The target is a 2Fe-2S ferredoxin from Marinimicrobia bacterium.

Target sequence: MKKNNLYRKHVFVCTNERNSESQQSCGKIGSELRFFLKQEMAKRGLNKEIRINKSGCLGQCSKGPCYVIYPNQEWHFNIDMDQSEKILNEILE

Starting nanobody, numbered sequentially along the chain: QVQLQESGGGLVQAGGSLRLSCAASGTTYPIFAMGWYRQAPGKQREWVAGIFYMGTALYADFVKGRFTISRDNAKNTVFLQMNSLKPEDTAVYYCNRWPLTSGGRPGPWGKGTQVTVSS

The two are predicted to dock like this:
């Protein structure tokens, strides 16, 4: 059976590991962000409505830590932890 | 509801070291981001260091290279290893939630732990 959009929002956060000797790897920032967002969905009872998944490479790792939100295919690049609350609020919209 | 207790302060000579601890209790979920702050007499409380749940850490410029923040998630405890201490590091040190945005606020402050660095 085919179904469209099992979640109101499905967020895929890149946690792909990269060479960490030169700078904070996008996988490390992605892992922190994904954990934060998942915890916030759980606190709000939103797990069945908004899904936060970690992913391997999304094909855009050269643009820094990234995530994408479906169904609208909203891409976000070059993220850092000081944006965490802003990101959360946008996902909760 | 969340209770935070600082410990490990004391009197130390310049160049010495101290390790501060912050034990958290009364929470159902781990506190994602934790910070250390300090307040010297007559000055405003200032951020010293912060750590996220997975171990990513950031430091204020004035302590970079001398202080190390860490956490033990199993014990719900955050630490601040303070090396190469200077008299200007003398302050009451507090732990608290580390707000993730500029508009966020830490929760209620505990009593802190006094660090005194003599010359």
């Amino acid at each position: 059976m085919k179904k469209n959009n099992l979640y109101r929002k499905h967020v895929f956060v890149c946690t792909n590991e990269r060479n960490s000797e030169s700078q904070q790897s996008c996988g490390k920032i992605g892992s922190e962000l994904r954990f934060f967002l998942k915890q916030e969905m759980a606190k709000r009872g939103l797990n069945k409505e908004i899904r936060i998944n970690k992913s391997g490479c999304l094909g855009q790792c050269s643009k820094g830590p990234c995530y994408v939100i479906y169904p609208n295919q909203e891409w976000h690049f070059n993220i850092d932890m000081d944006q965490s609350e802003k990101i959360l609020n946008e996902i909760l919209e | 509801q969340v209770q935070l207790q600082e410990s490990g302060g004391g009197l130390v000579q310049a160049g010495g070291s101290l390790r501060l601890s912050c034990a958290a209790s009364g929470t159902t979920y781990p506190i994602f981001a934790m910070g250390w702050y300090r307040q010297a007499p007559g000055k405003q409380r200032e951020w010293v260091a912060g750590i996220f749940y997975m171990g990513t850490a950031l430091y204020a410029d004035f302590v970079k290279g001398r202080f190390t923040i860490s956490r033990d998630n199993a014990k719900n405890t955050v630490f601040l290893q303070m090396n190469s201490l200077k008299p200007e590091d003398t302050a009451v040190y507090y732990c608290n939630r580390w707000p993730l945005t500029s508009g966020g606020r830490p929760g209620p402050w505990g009593k802190g732990t006094q660090v005194t660095v003599s010359s």

All structures and binding outcomes described here are computed predictions rather than measurements.

The first variant makes the replacements Y29G, P30L, F32D and F52L in the starting nanobody, which is the initial template. In CDR1, Tyr29 rests on target Gln39 and Lys43, Pro30 forms a backbone hydrogen bond with Gln39, and Phe32 contacts target Glu32, Phe35, Phe36 and Met81. In CDR2, Phe52 meets target Glu32 and Met81. The variant is predicted to bind much worse, and no reliable complex emerges. Three aromatic rings disappear, and an aspartate beside the target's phenylalanines and glutamate is probably costly.

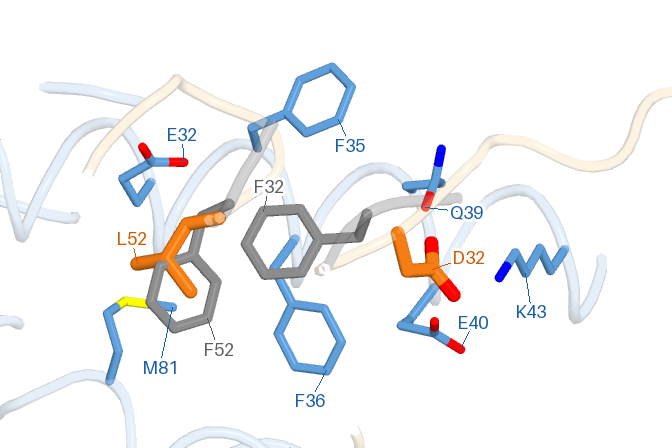
F32D and F52L overlaid on the template's pose near target Glu32, Phe35, Phe36 and Met81, with old side chains gray, new ones orange and target residues blue. Dashes in these pictures mark polar contacts in a single prediction; the text goes by what most predictions agree on, which may be fewer bonds.

The next variant combines P30F and F32H with G55D and T56Q. Alongside the CDR1 contacts of Pro30 and Phe32, this involves Gly55 and Thr56, which both hydrogen-bond to target Glu32. Computed binding goes down sharply, leaving the pose uncertain. Asp55 may repel that glutamate, while histidine is a more polar partner for the target's aromatic patch.

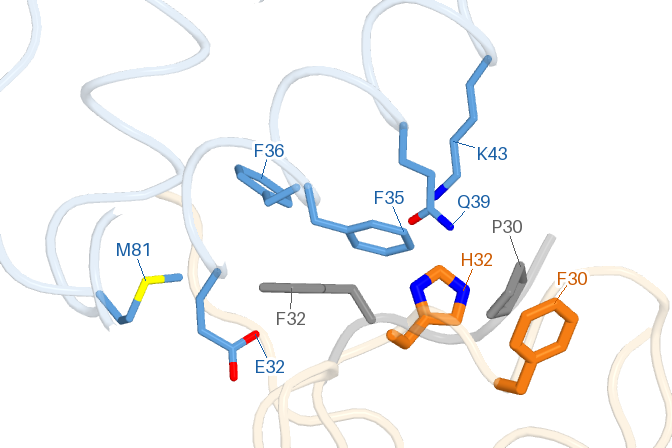
F32H and P30F overlaid on the template's pose near target Phe35, Phe36 and Gln39.

F32L is then joined by Y53D, M54R and G55R. Phe32 and Tyr53 both touch target Phe35, and the backbones of Met54 and Gly55 bond to target Glu32. The variant is predicted to bind far worse and has no dependable pose. Arginines might seem to suit a glutamate, but three new charges plausibly upset a loop that works through backbone bonds and nonpolar packing.

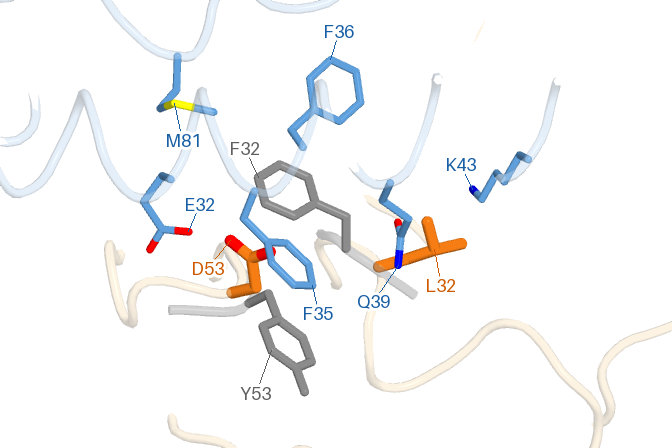
F32L and Y53D overlaid on the template's pose near target Glu32, Phe35 and Phe36.

Y29K, P30S and G55S alter the two residues at target Gln39 and the glycine bonded to target Glu32. Computed binding goes down, with no clear placement of the nanobody. Lys29 would bring a like charge toward target Lys43, and losing proline may loosen CDR1.

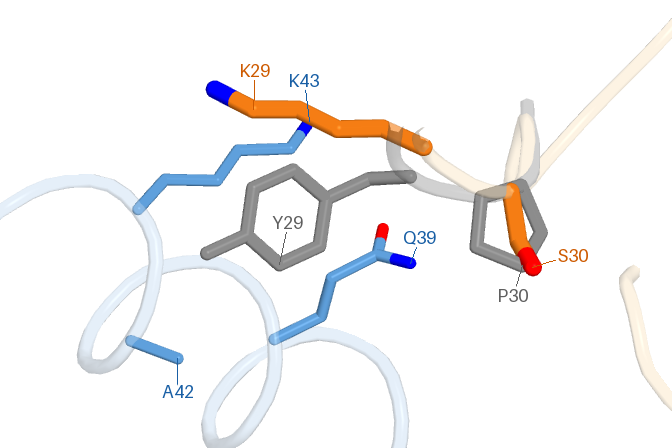
Y29K and P30S overlaid on the template's pose near target Gln39, Ala42 and Lys43.

Y29W enlarges the ring against target Gln39 and Lys43, while S102R changes a CDR3 serine with no lasting target contact. This pair is predicted to bind worse. The modelled complex is too uncertain to show why.

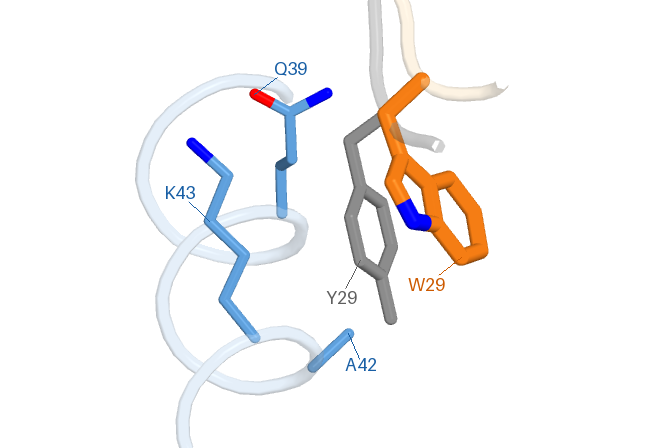
Y29W overlaid on the template's pose near target Gln39, Ala42 and Lys43.

Y29W, at the same site, is next paired with Y53H, which replaces the tyrosine lying on target Phe35. Computed binding goes down. Both positions remain aromatic, and without a trustworthy pose the loss is unexplained.

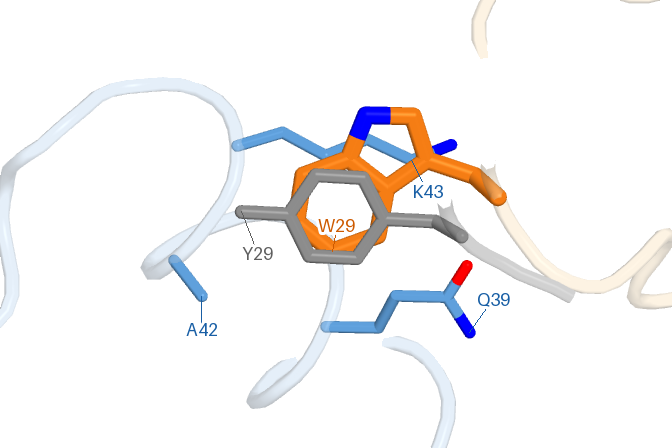
Y29W beside target Gln39, Ala42 and Lys43.

M54L and T101S follow. Met54 lies against target Glu32 and bonds to it through the backbone, while Thr101 touches and hydrogen-bonds to target Glu85. The variant is predicted to bind better and becomes the template. Both sets of contacts survive, and Leu54 also reaches target Ser31. The less flexible leucine may fit the helix surface more snugly, though the serine could contribute too.

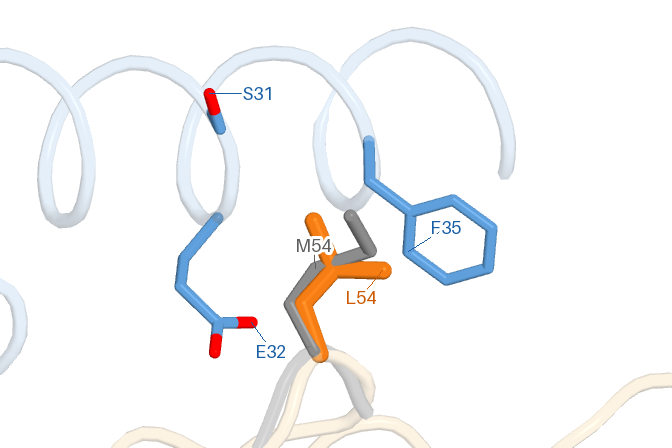
M54L beside target Ser31, Glu32 and Phe35.

On this template, Y53H is combined with S102R. Tyr53 touches target Phe35 and now has a backbone bond to target Glu32, whereas Ser102 has no regular partner. Computed binding goes down steeply. No settled pose is available to explain the drop.

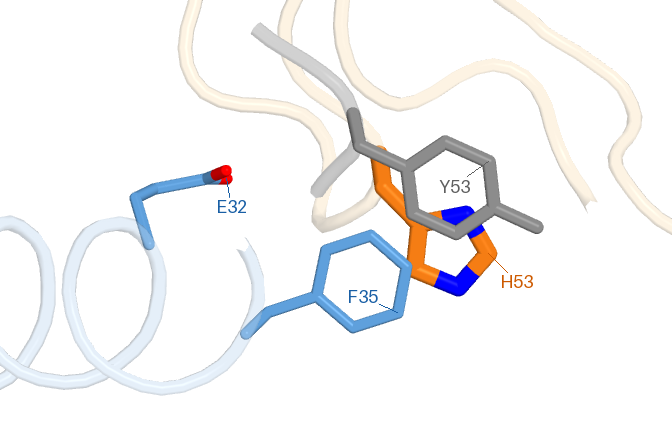
Y53H beside target Glu32 and Phe35.

Y53F removes the hydroxyl from that same tyrosine, and L58Y and W98L change residues without persistent target contacts. The result is predicted to bind much worse, with its position unresolved. Leu58 or Trp98 may support the binding loops, although the lost hydroxyl could also matter.

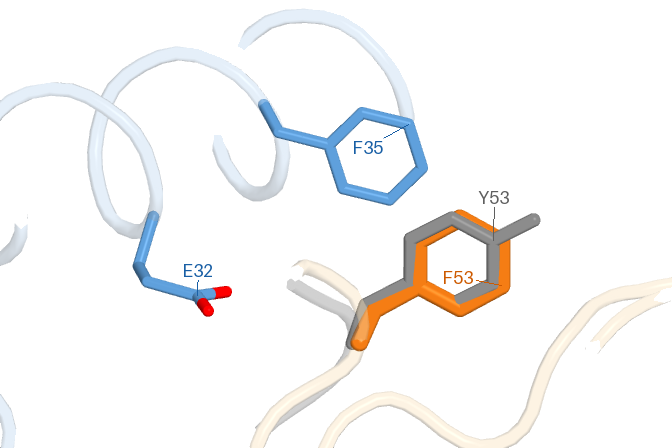
Y53F beside target Glu32 and Phe35.

Another variant carries F52Y, Y53L, G55S and L100I. The three original CDR2 residues all engage target Glu32, with Phe52 also on Met81 and Tyr53 on Phe35, while Leu100 touches target Asp82. Computed binding goes down and the pose is indeterminate. Losing the ring at 53 or moving the side-chain branch at 100 may spoil the fit.

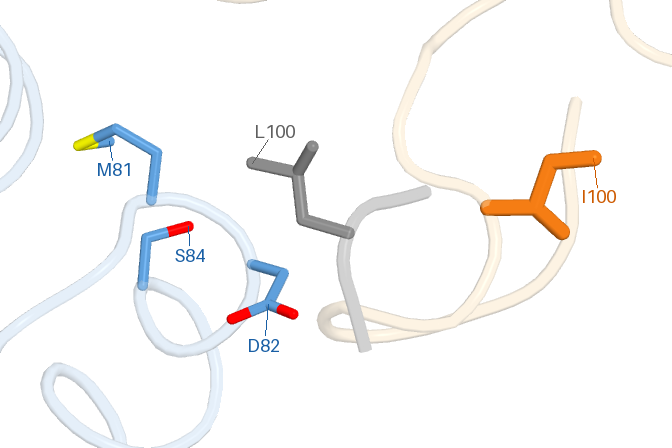
L100I overlaid on the template's pose near target Met81, Asp82 and Ser84.

Y29W, Y53H and S102R are now made together, replacing the tyrosine on target Gln39 and Lys43, the tyrosine on target Glu32 and Phe35, and the unengaged serine. This variant is predicted to bind better, and all three replacements pass into the template. Trp29 and His53 retain their predecessors' contacts, while Arg102 packs against target Asp82, forming a salt bridge and a backbone-to-backbone hydrogen bond. Leu100 gains similar backbone bonds to target Ser84 and Glu85, and Leu54 reaches target Phe35, although Pro30 loses its bond to target Gln39.

Anchoring CDR3 on this acidic stretch plausibly helps. Yet every pair drawn from these replacements lost ground, two of them on the starting sequence, so the gain seems to depend on the combination.

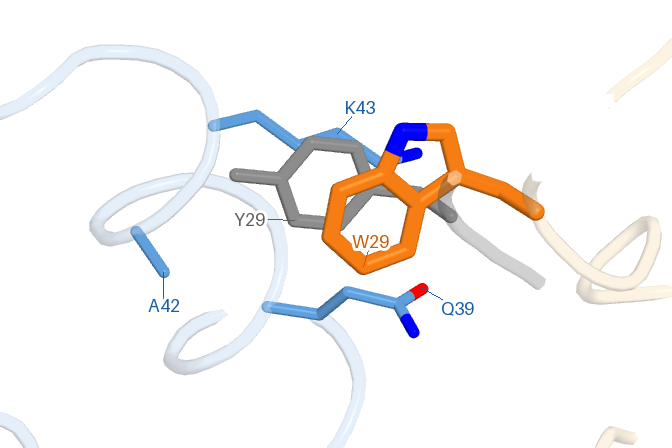
Y29W beside target Gln39, Ala42 and Lys43.

F32Y, F52I and R102N alter the two phenylalanines that share target Glu32 and Met81, and the arginine paired with target Asp82. Computed binding goes down a long way, and no credible pose remains. Asparagine cannot keep the salt bridge, and a hydroxyl at 32 may sit poorly in nonpolar surroundings.

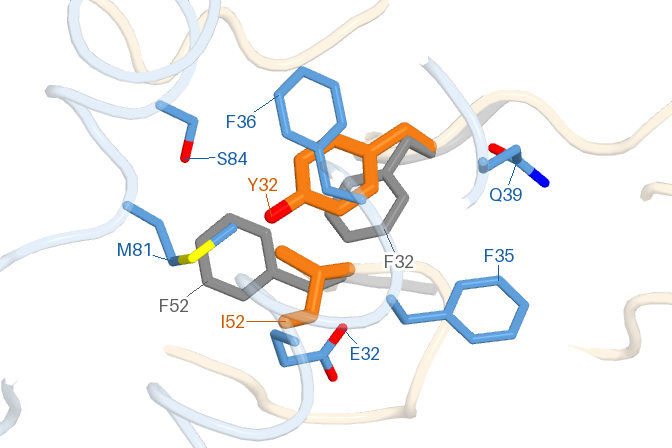
F32Y and F52I overlaid on the template's pose near target Glu32, Phe35, Phe36 and Met81.

F52Y and G55H change the ring on target Glu32 and Met81 and the glycine whose backbone binds that glutamate. The pair is predicted to bind far worse. Both new residues preserve those contacts, but Trp29 loses target Gln39, and Leu100 loses its packing on target Ser84 and its backbone bond to Glu85. The added bulk may shift the nanobody enough to loosen its other loops.

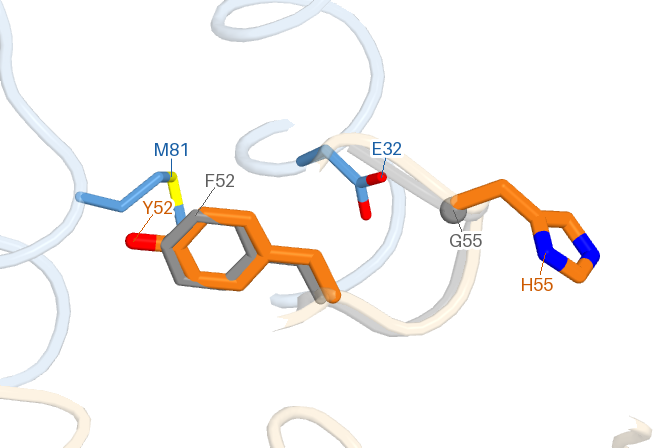
F52Y and G55H beside target Glu32 and Met81.

F32Y, L54K and T56H replace the phenylalanine on the target's aromatic patch, the leucine across target Ser31, Glu32 and Phe35, and the threonine bonded to target Glu32. Computed binding goes down markedly, without a well-defined complex. Losing the threonine hydroxyl and making two packing residues more polar could each contribute.

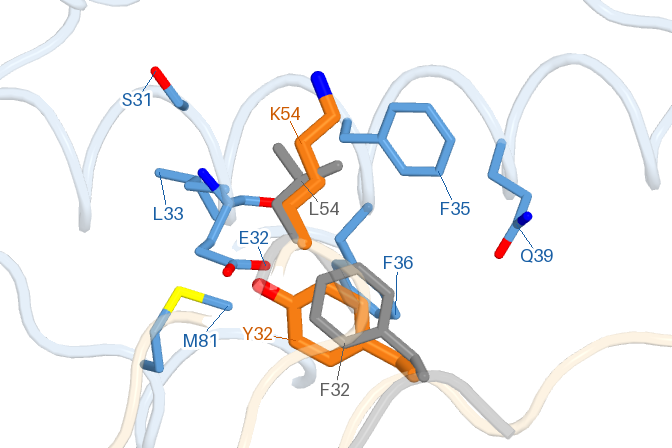
F32Y and L54K overlaid on the template's pose near target Ser31, Glu32, Phe35 and Phe36.

F52Y and G55H return, accompanied by F32I and R105E. Phe32, Phe52 and Gly55 all meet target Glu32, and both rings touch target Met81. Phe32 also contacts target Phe35 and Phe36, while Arg105 has no stable partner. Computed binding goes up, making this variant the template. Ile32 keeps only the two phenylalanines, Tyr52 and His55 preserve their predecessors' contacts, Trp29 gains target Ala42, and Pro30 recovers its bond to target Gln39.

Since the CDR2 pair fared badly alone, F32I, R105E or both must change how it is accommodated. The smaller isoleucine may make room for Tyr52. Glu105 makes no sustained target contact, so its role is unclear.

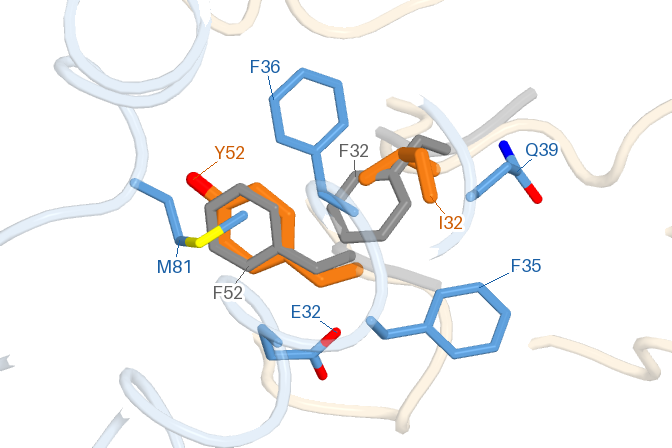
F32I and F52Y near target Glu32, Phe35, Phe36 and Met81.

I32V, Y52R, L54V and S101D affect Ile32 on target Phe35 and Phe36, Tyr52 on target Glu32 and Met81, Leu54 on target Ser31, Glu32 and Phe35, and Ser101 on target Glu85. The variant is predicted to bind much worse and lacks a convincing pose. The valines may be too short to maintain packing, and Asp101 would face another negative charge.

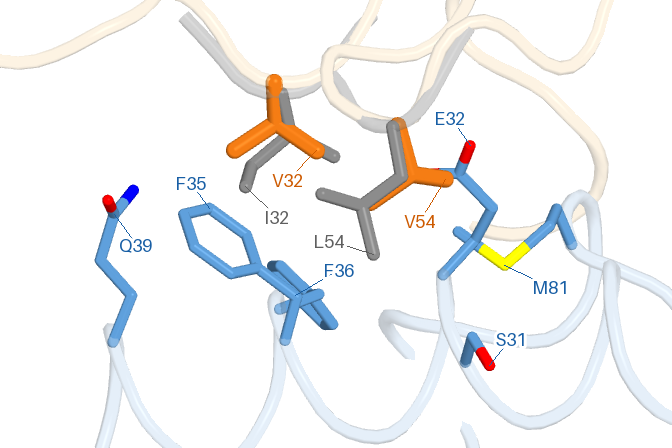
I32V and L54V overlaid on the template's pose near target Ser31, Glu32, Phe35 and Phe36.

Y52L and R102S replace the ring on target Glu32 and Met81 and the arginine that touches target Gln83 and pairs with Asp82. Computed binding goes down substantially, and the pose becomes unreliable. Loss of the aromatic surface, the salt bridge or both is the likely cause.

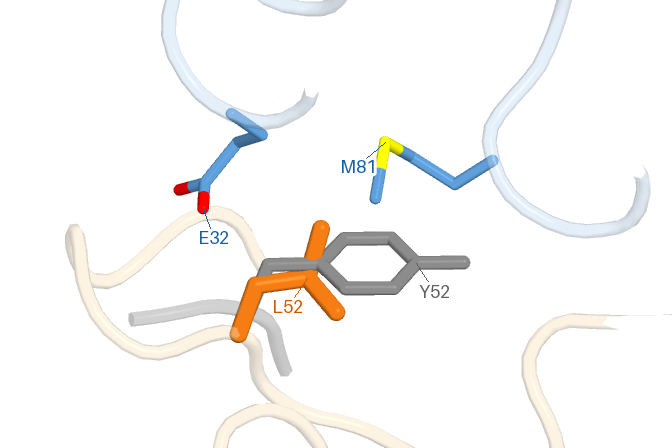
Y52L beside target Glu32 and Met81.

The best design therefore carries Y29W, F32I, F52Y, Y53H, M54L, G55H, T101S, S102R and R105E. It is predicted to bind far better than the starting nanobody, with a confidently modelled interface.

Final sequence: QVQLQESGGGLVQAGGSLRLSCAASGTTWPIIAMGWYRQAPGKQREWVAGIYHLHTALYADFVKGRFTISRDNAKNTVFLQMNSLKPEDTAVYYCNRWPLSRGGEPGPWGKGTQVTVSS

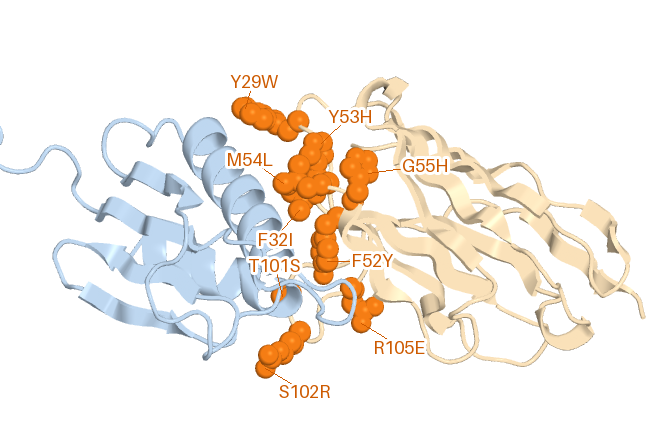
The whole final complex, with the target pale blue, the binder pale orange and side chains that differ from the start as orange spheres.

The predictions favor a binder that engages this target with all three loops. In CDR1, they favor a large aromatic residue at 29 against target Gln39, Ala42 and Lys43, proline at 30, and a hydrophobic side chain at 32 on target Phe35 and Phe36. In CDR2, they favor rings at 52 and 53, facing target Met81 and Phe35 respectively, and leucine at 54. The backbone from 53 to 56 holds target Glu32, assisted by the side chain of Thr56. In CDR3, Leu100 packs on target Phe36 and bonds through its backbone to Ser84 and Glu85, a small serine at 101 rests on target Glu85, and Arg102 supplies a positive charge for target Asp82.

The predictions disfavor variants that put acids near target Glu32 or Glu85, polar groups at binder position 32, charges at 52 to 55, or aliphatic residues in place of the CDR2 rings. Because every variant contains several replacements, these preferences belong to combinations, and replacements that lower computed binding in one setting can raise it in another.